# Nanobody substitutions against a FeoA domain

The site on this FeoA domain protein, from Candidatus Methanollivieraceae, posed a mixed chemical problem. Hydrophobic side chains on its helices and strands lay among polar groups and charges of both signs, so a binder had to cover the former without leaving the latter buried and unpaired.

Target sequence: MTSLNDVEPETTMIVDRIEGDIVIKANLNMVGIFEGVELTVVDTMAPPSKRELYVTTKIGEELVTIGRGLAGKILVS

Starting nanobody (VHH), 113 residues: QVQLQESGGGLVQAGGSLRLSCAASGNISIPSYMGWYRQAPGKEREFVAAIVIFDPIDYADSVKGRFTISRDNAKNTVYLQMNSLKPEDTAVYYCASEAERYWGQGTQVTVSS

Structure prediction before any mutation:
Amino acid sequence: MTSLNDVEPETTMIVDRIEGDIVIKANLNMVGIFEGVELTVVDTMAPPSKRELYVTTKIGEELVTIGRGLAGKILVS
Amino acid sequence: QVQLQESGGGLVQAGGSLRLSCAASGNISIPSYMGWYRQAPGKEREFVAAIVIFDPIDYADSVKGRFTISRDNAKNTVYLQMNSLKPEDTAVYYCASEAERYWGQGTQVTVSS
């Protein structure tokens, strides 16, 4: 089980757990991130400095970008 | 699929103001990332400002205090209010979404001295 922040691009993982309060979980659920969902970290064309701030995942056909502070609360395997 | 349409560019005198708009359409999902970039002739495209869902607004140092990004969720539109414009702000301004996979066509901003 690892943080979403540590997943290499083009790697598919399953969300094991979301850390944080009910607001954090509700916000992530709104964008399709919940326990058991399969997501793929995608490579970005953003400048390296922006890649350090955000992570983008693909869930089904949708792309979801979140800040790495929030991504660090998402544990995957 | 997300389609992005910029508008609001034009010619403005130094010290003036301009507001750009970027309307998102297609899929009704609210884009989690909406950003502004700009590219001057002969230069690389550079970051200007971004709104990321659940995160503080992010600005390039060169525009902090002069530019303000904002969002109208009801219209799926992001705005860039540009104040105290300088000739070096002259560029084609692009909006982008979702890992910079979706881009608008760009809108020209020209700041005369």

All structures here were computed, and every effect on binding is a prediction drawn from them, not a measurement. Numbering runs sequentially along each chain and follows no antibody scheme. Each step altered the binder that was best so far, called the reference.

## 1. Phe54 to Tyr and Arg101 to Tyr

As for Phe54 to Tyr with Arg101 to Tyr, the binder ended up with better predicted binding. In CDR2, position 54 kept target Asn27 and Leu70 and exchanged Val31 for Ile24. In CDR3, Tyr101 added target Met45 to arginine's contact with Leu63, plausibly because a neutral ring suited these nonpolar neighbours. CDR1 also gained contacts with target Met30, Val31 and Glu62, although binder Ser32 stopped packing against target Thr65. Neither substitution could be credited alone, and both entered the reference.

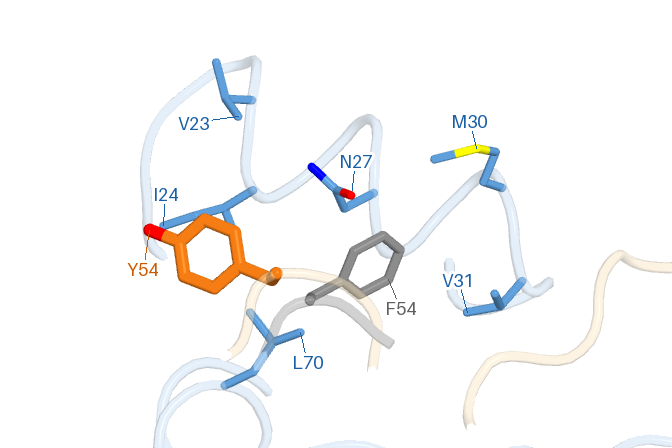
Phe54 to Tyr near target Ile24, Asn27, Val31 and Leu70, with the old side chain gray, the new one orange and target residues blue. The close-ups each come from a single predicted structure, whose polar contacts are dashed; the text goes by what most predictions agree on, which may be fewer bonds.

## 2. Ser32 to Phe and Glu100 to Lys

Ser32 to Phe and Glu100 to Lys were assessed together; the binder underperformed the reference in prediction and could not be placed reliably. Ser32, in CDR1, had rested against target Val31 and hydrogen-bonded to the Thr65 backbone, while Glu100, in CDR3, had touched target Pro47. Phenylalanine brought bulk and no hydroxyl, but the charge reversal at 100 may also have mattered.

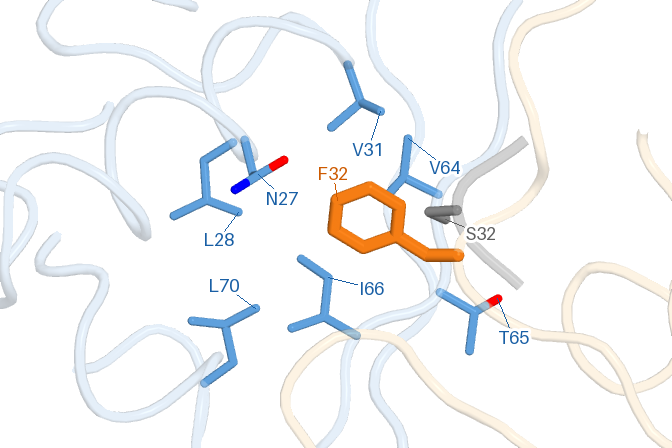
Ser32 to Phe, with target Val31, Val64, Thr65 and Ile66.

## 3. Ser29 to Thr and Glu98 to Arg

With the reference as the baseline, Ser29 to Thr plus Glu98 to Arg sharply lowered predicted affinity, leaving the binding mode uncertain. Ser29, in CDR1, had hydrogen-bonded to target Glu62. Glu98, in CDR3, had lain against target Leu63 and bonded to both the backbone and side chain of Thr65. Arginine cannot accept hydrogen bonds as glutamate does, making it the likelier, though unproven, cause.

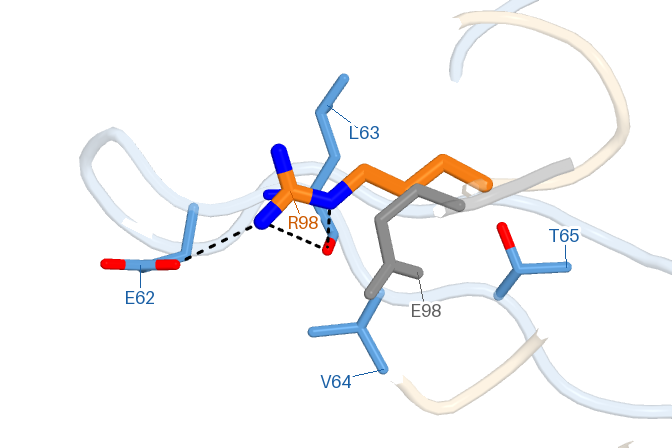
Glu98 to Arg beside target Glu62, Leu63, Val64 and Thr65.

## 4. Ile53 to Ser

From what the model said, Ile53 to Ser likely diminished binding greatly. No dependable complex emerged. This CDR2 isoleucine had nestled against target Val31 and Ile66, and a small, polar serine presumably left that hydrophobic patch poorly covered.

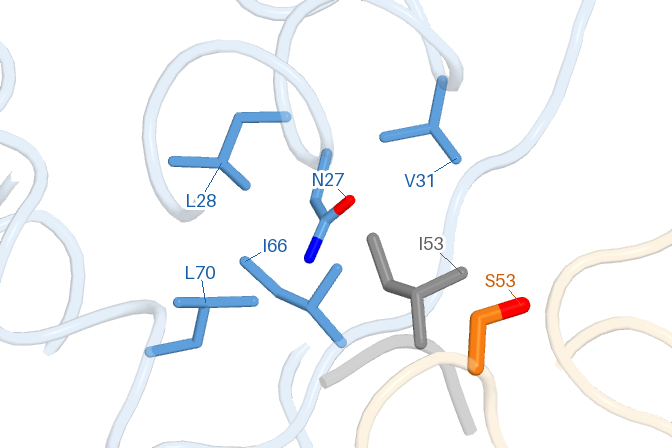
Ile53 to Ser among target Asn27, Leu28, Val31, Ile66 and Leu70.

## 5. Ser32 to Trp and Glu98 to Tyr

After Ser32 to Trp and Glu98 to Tyr, the binder was predicted to hold the target far more loosely than the reference did, with no trustworthy placement. Both original residues had hydrogen-bonded to the target's Thr65 backbone. Large rings may have obstructed that close approach, although their separate effects were unknown.

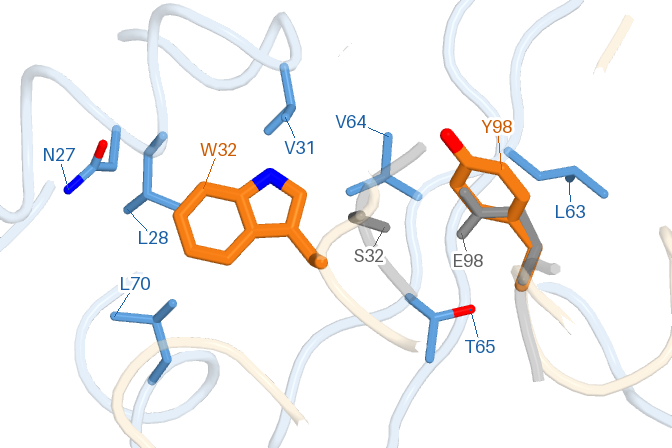
Glu98 to Tyr and Ser32 to Trp, with target Val31, Leu63, Val64 and Thr65.

## 6. Tyr54 to Leu

The Tyr54 to Leu variant behaved in the model as a binder equivalent to the reference. Leucine met the same target residues, Ile24, Asn27 and Leu70, suggesting that this spot needed nonpolar bulk more than a ring or hydroxyl. Elsewhere, binder Glu98 reached target Val64 and binder Tyr101 reached target Thr56. The reference kept tyrosine.

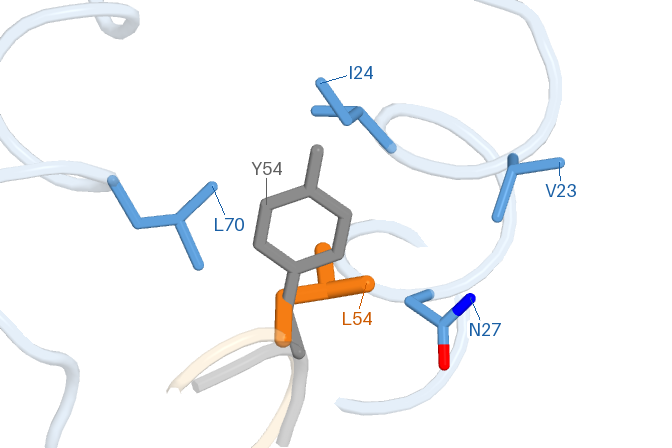
Tyr54 to Leu beside target Val23, Ile24, Asn27 and Leu70.

## 7. Ile30 to Leu and Tyr102 to Arg

As for Ile30 to Leu with Tyr102 to Arg, the binder ended up with much worse predicted binding and an unresolved position on the target. Ile30, in CDR1, had touched target Met30, and Tyr102, in CDR3, had leaned on target Leu63. Putting a charge beside that leucine seemed the harsher change, but the pair did not separate the causes.

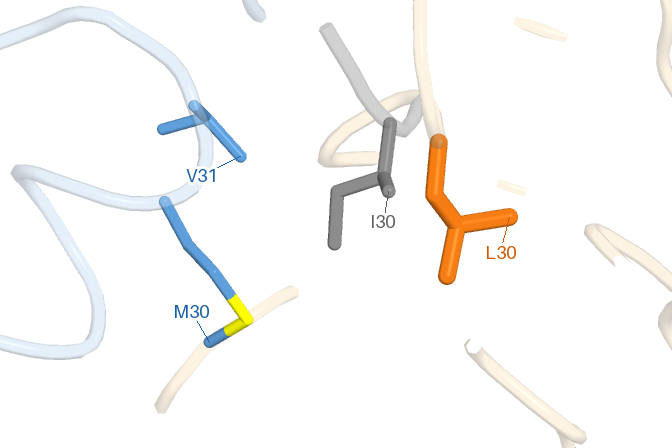
Ile30 to Leu near target Met30 and Val31, with the variant laid onto the earlier design's pose.

## 8. Tyr101 to Met

Tyr101 to Met was assessed alone; the binder fell far short of the reference in prediction and had no convincing docked arrangement. Tyrosine had covered target Met45 and Leu63. Methionine is also hydrophobic, so the loss suggested a role for the ring's flat, rigid shape or its hydroxyl.

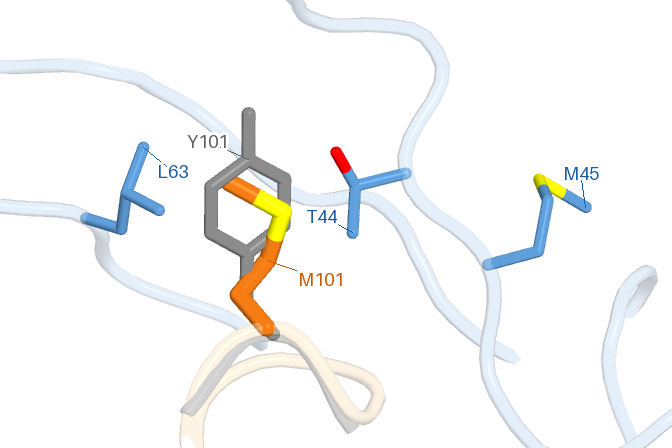
Tyr101 to Met near target Thr44, Met45 and Leu63.

## 9. Asn27 to Asp and Ser32 to Asp

Against the reference, Asn27 to Asp plus Ser32 to Asp greatly lowered predicted affinity, and the model could not settle on a complex. Binder Asn27, in CDR1, had only grazed target Glu62, which an aspartate might repel. At 32, a charge replaced the hydroxyl that had bonded to the target's Thr65 backbone beside nonpolar Val31. Either change could have been costly.

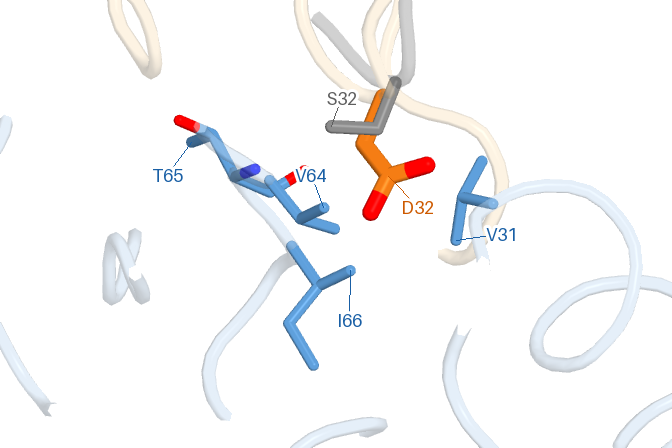
Ser32 to Asp near target Val31, Val64, Thr65 and Ile66, with the variant laid onto the earlier design's pose.

## 10. Tyr54 to Leu and Glu98 to Gln

According to the model, Tyr54 to Leu with Glu98 to Gln likely enhanced binding. Leu54 retained target Ile24, Asn27 and Leu70. Gln98 kept glutamate's hydrogen bonds to target Thr65, added one to the Leu63 backbone, and fitted along Leu63, Val64 and Thr65.

Because Leu54 alone had been neutral in step 6, glutamine probably supplied the gain. Its uncharged amide both donates and accepts hydrogen bonds, which suits an exposed strand backbone. Both substitutions were carried forward.

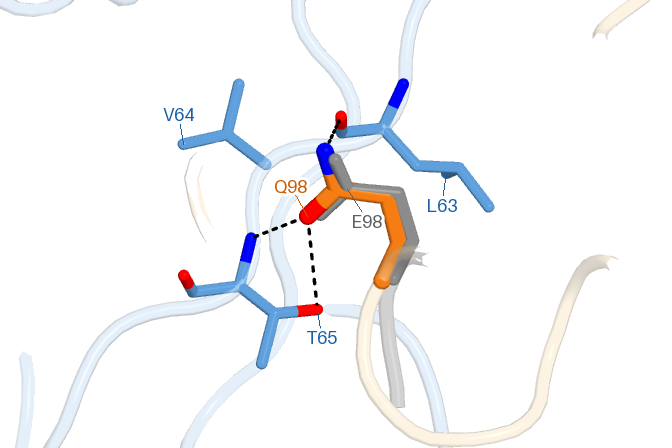
Glu98 to Gln alongside target Leu63, Val64 and Thr65.

## 11. Ala99 to Ser and Tyr102 to Ala

After Ala99 to Ser and Tyr102 to Ala, the binder's predicted hold was far looser than the reference's, and its orientation was in doubt. Ala99, in CDR3, had only brushed target Thr56 and Thr65, while Tyr102 had covered Leu63. As in step 7, removal of that ring accompanied a large loss, again alongside another substitution.

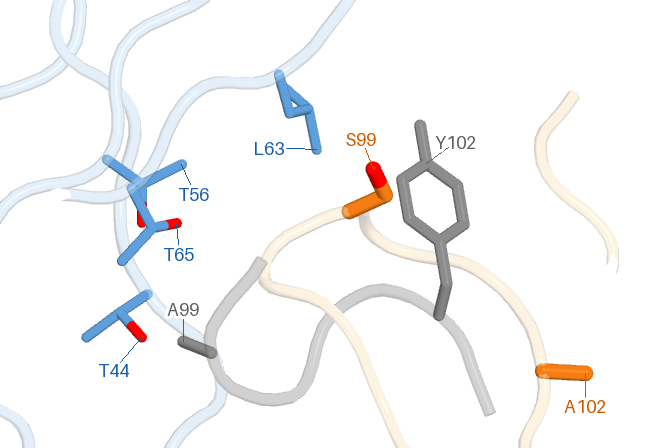
Ala99 to Ser and Tyr102 to Ala near target Thr44, Thr56, Leu63 and Thr65, with the variant laid onto the earlier design's pose.

## 12. Ser29 to His

The Ser29 to His variant behaved as a greatly improved binder in the prediction. Histidine kept serine's backbone hydrogen bond to target Glu62, bonded to it through the side chain too, and lay against target Met30, Val31 and Gly32. The backbone of binder Ile28 also gained a bond to Glu62. A polar ring apparently suited this spot by covering the helix end while pairing with the carboxylate. His29 joined the reference.

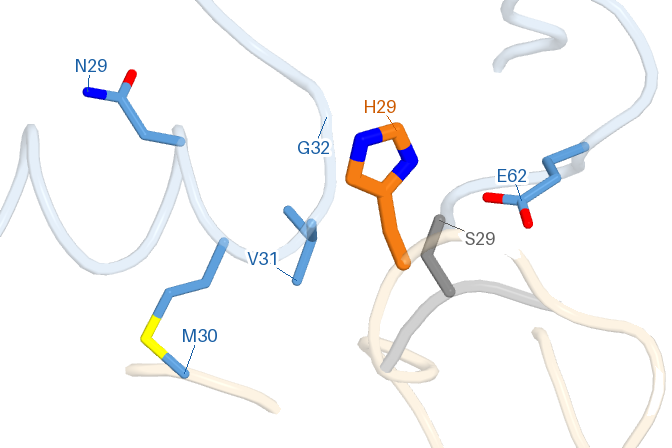
Ser29 to His, with target Met30, Val31, Gly32 and Glu62.

## 13. Asp55 to Gly

As for Asp55 to Gly, the binder ended up binding much worse in the model. This CDR2 aspartate had made only glancing contact with target Tyr54 and Gly67, and glycine made none consistently. The contacts did not explain so large a loss; glycine may have loosened the loop.

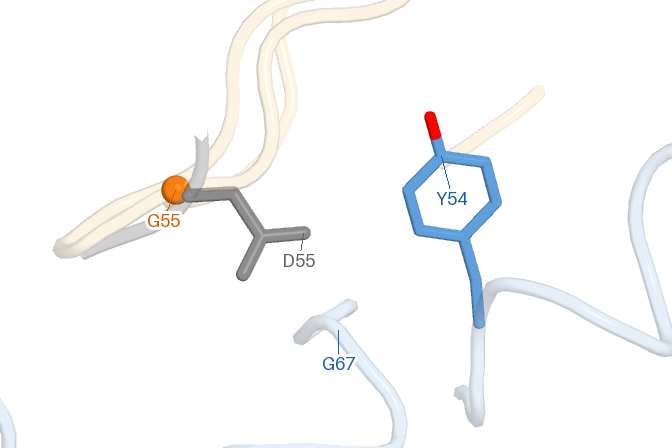
Asp55 to Gly near target Tyr54 and Gly67.

## 14. Glu100 to Val and Tyr101 to Met

Glu100 to Val and Tyr101 to Met were assessed together; the binder was predicted to underperform the reference. Position 100 traded contact with target Ala46 and Pro47 for a backbone-to-backbone hydrogen bond with Met45. In this reference, Tyr101 had spanned target Val42, Thr44, Thr56 and Leu63 and bonded to the Asp43 backbone. Methionine reached only Met45 and Leu63 and lost that bond, consistent with step 8.

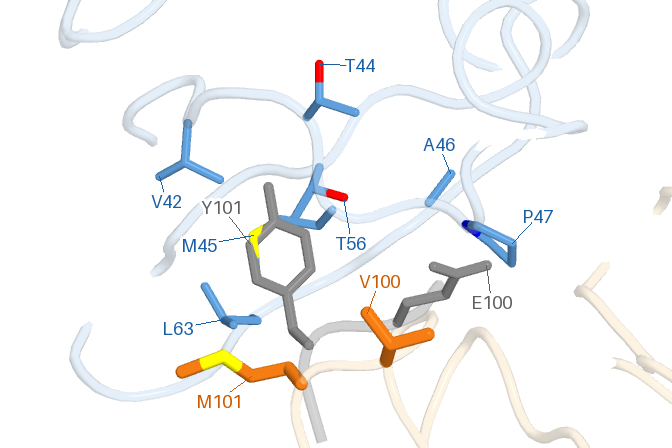
Tyr101 to Met and Glu100 to Val, with target Val42, Thr44, Met45, Ala46, Pro47, Thr56 and Leu63.

## 15. Tyr33 to Leu and Glu100 to Lys

Relative to the reference, Tyr33 to Leu plus Glu100 to Lys steeply lowered predicted affinity. In CDR1, Leu33 kept target Thr65 but lost the tyrosine's contact with target Tyr54. Lys100 touched target Met45 in place of Ala46 and Pro47. Lost aromatic packing and the reversed charge were both plausible causes.

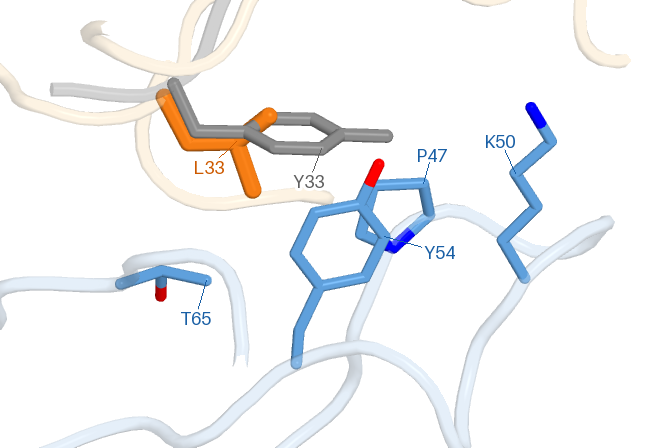
Tyr33 to Leu near target Pro47, Lys50, Tyr54 and Thr65.

## 16. Val52 to Met

The model indicated that Val52 to Met likely diminished binding. This CDR2 position stayed against target Tyr54 but lost Ile66, while binder Ile53 picked up target Leu28. A compact, branched valine seemed to fit here better than a long, flexible chain.

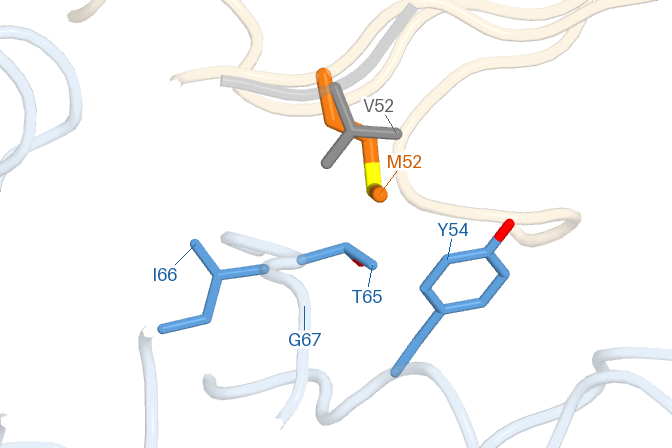
Val52 to Met beside target Tyr54, Thr65, Ile66 and Gly67.

## 17. Ile30 to Pro and Asp58 to Pro

After Ile30 to Pro and Asp58 to Pro, the binder was predicted to hold on about as tightly as the reference. Pro30 kept target Met30 but lost Val31, and binder His29 lost Met30. In CDR2, Pro58 gave up aspartate's salt bridge to target Lys50 and only skimmed target Tyr54. These losses did not explain the unchanged outcome, though proline's rigidity might have compensated. Neither substitution was kept.

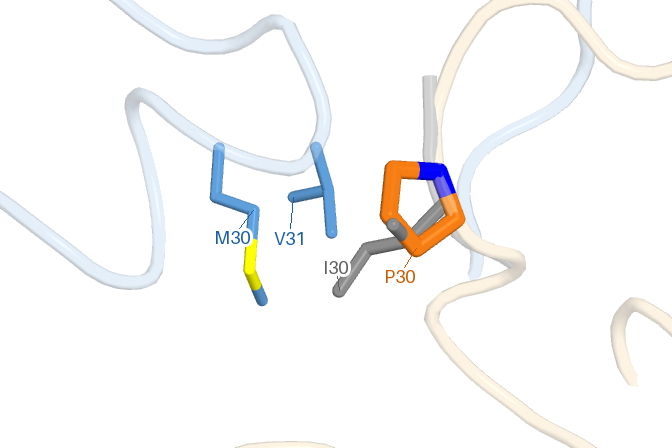
Ile30 to Pro beside target Met30 and Val31.

## The final design

The best design was the reference from step 12, carrying Ser29 to His, Phe54 to Leu, Glu98 to Gln and Arg101 to Tyr. Its interface was modelled with confidence, and its predicted binding was far better than at the start.

Final sequence: QVQLQESGGGLVQAGGSLRLSCAASGNIHIPSYMGWYRQAPGKEREFVAAIVILDPIDYADSVKGRFTISRDNAKNTVYLQMNSLKPEDTAVYYCASQAEYYWGQGTQVTVSS

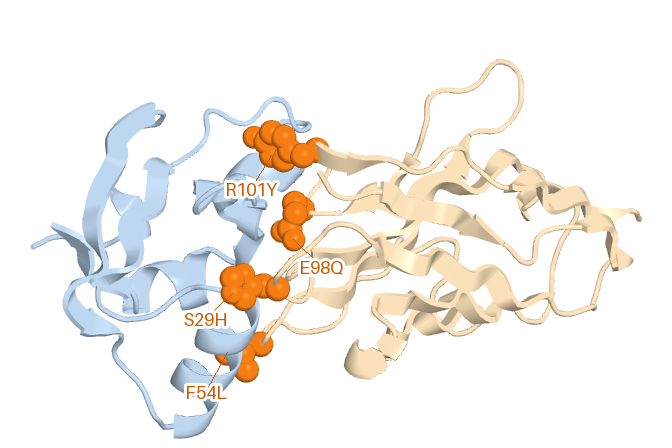
The whole final complex, with the target pale blue, the binder pale orange and side chains that differ from the start as orange spheres.

## What the predictions favored

Along the target strand from Glu62 to Thr65, the predictions favored uncharged hydrogen-bonding side chains: binder His29 at Glu62, Gln98 along Leu63 to Thr65, and a small Ser32 at the Thr65 backbone. Against the target helices they favored hydrophobic bulk, with binder Ile53 on Val31 and leucine or tyrosine at 54 on Ile24 and Leu70. Compact binder Val52 suited target Tyr54 and Ile66. Binder Tyr101 supplied a broad ring and a hydrogen bond between target Asp43 and Leu63, while binder Tyr33 and Tyr102 covered target Tyr54 and Leu63, respectively.

Single substitutions argued against serine at binder position 53, glycine at 55, and methionine at 52 or 101. Paired substitutions argued less firmly against bulk or charge at 32, arginine or tyrosine at 98, lysine at 100, and loss of the rings at 33 and 102. The salt bridge from binder Asp58 to target Lys50 appeared dispensable, at least alongside Pro30.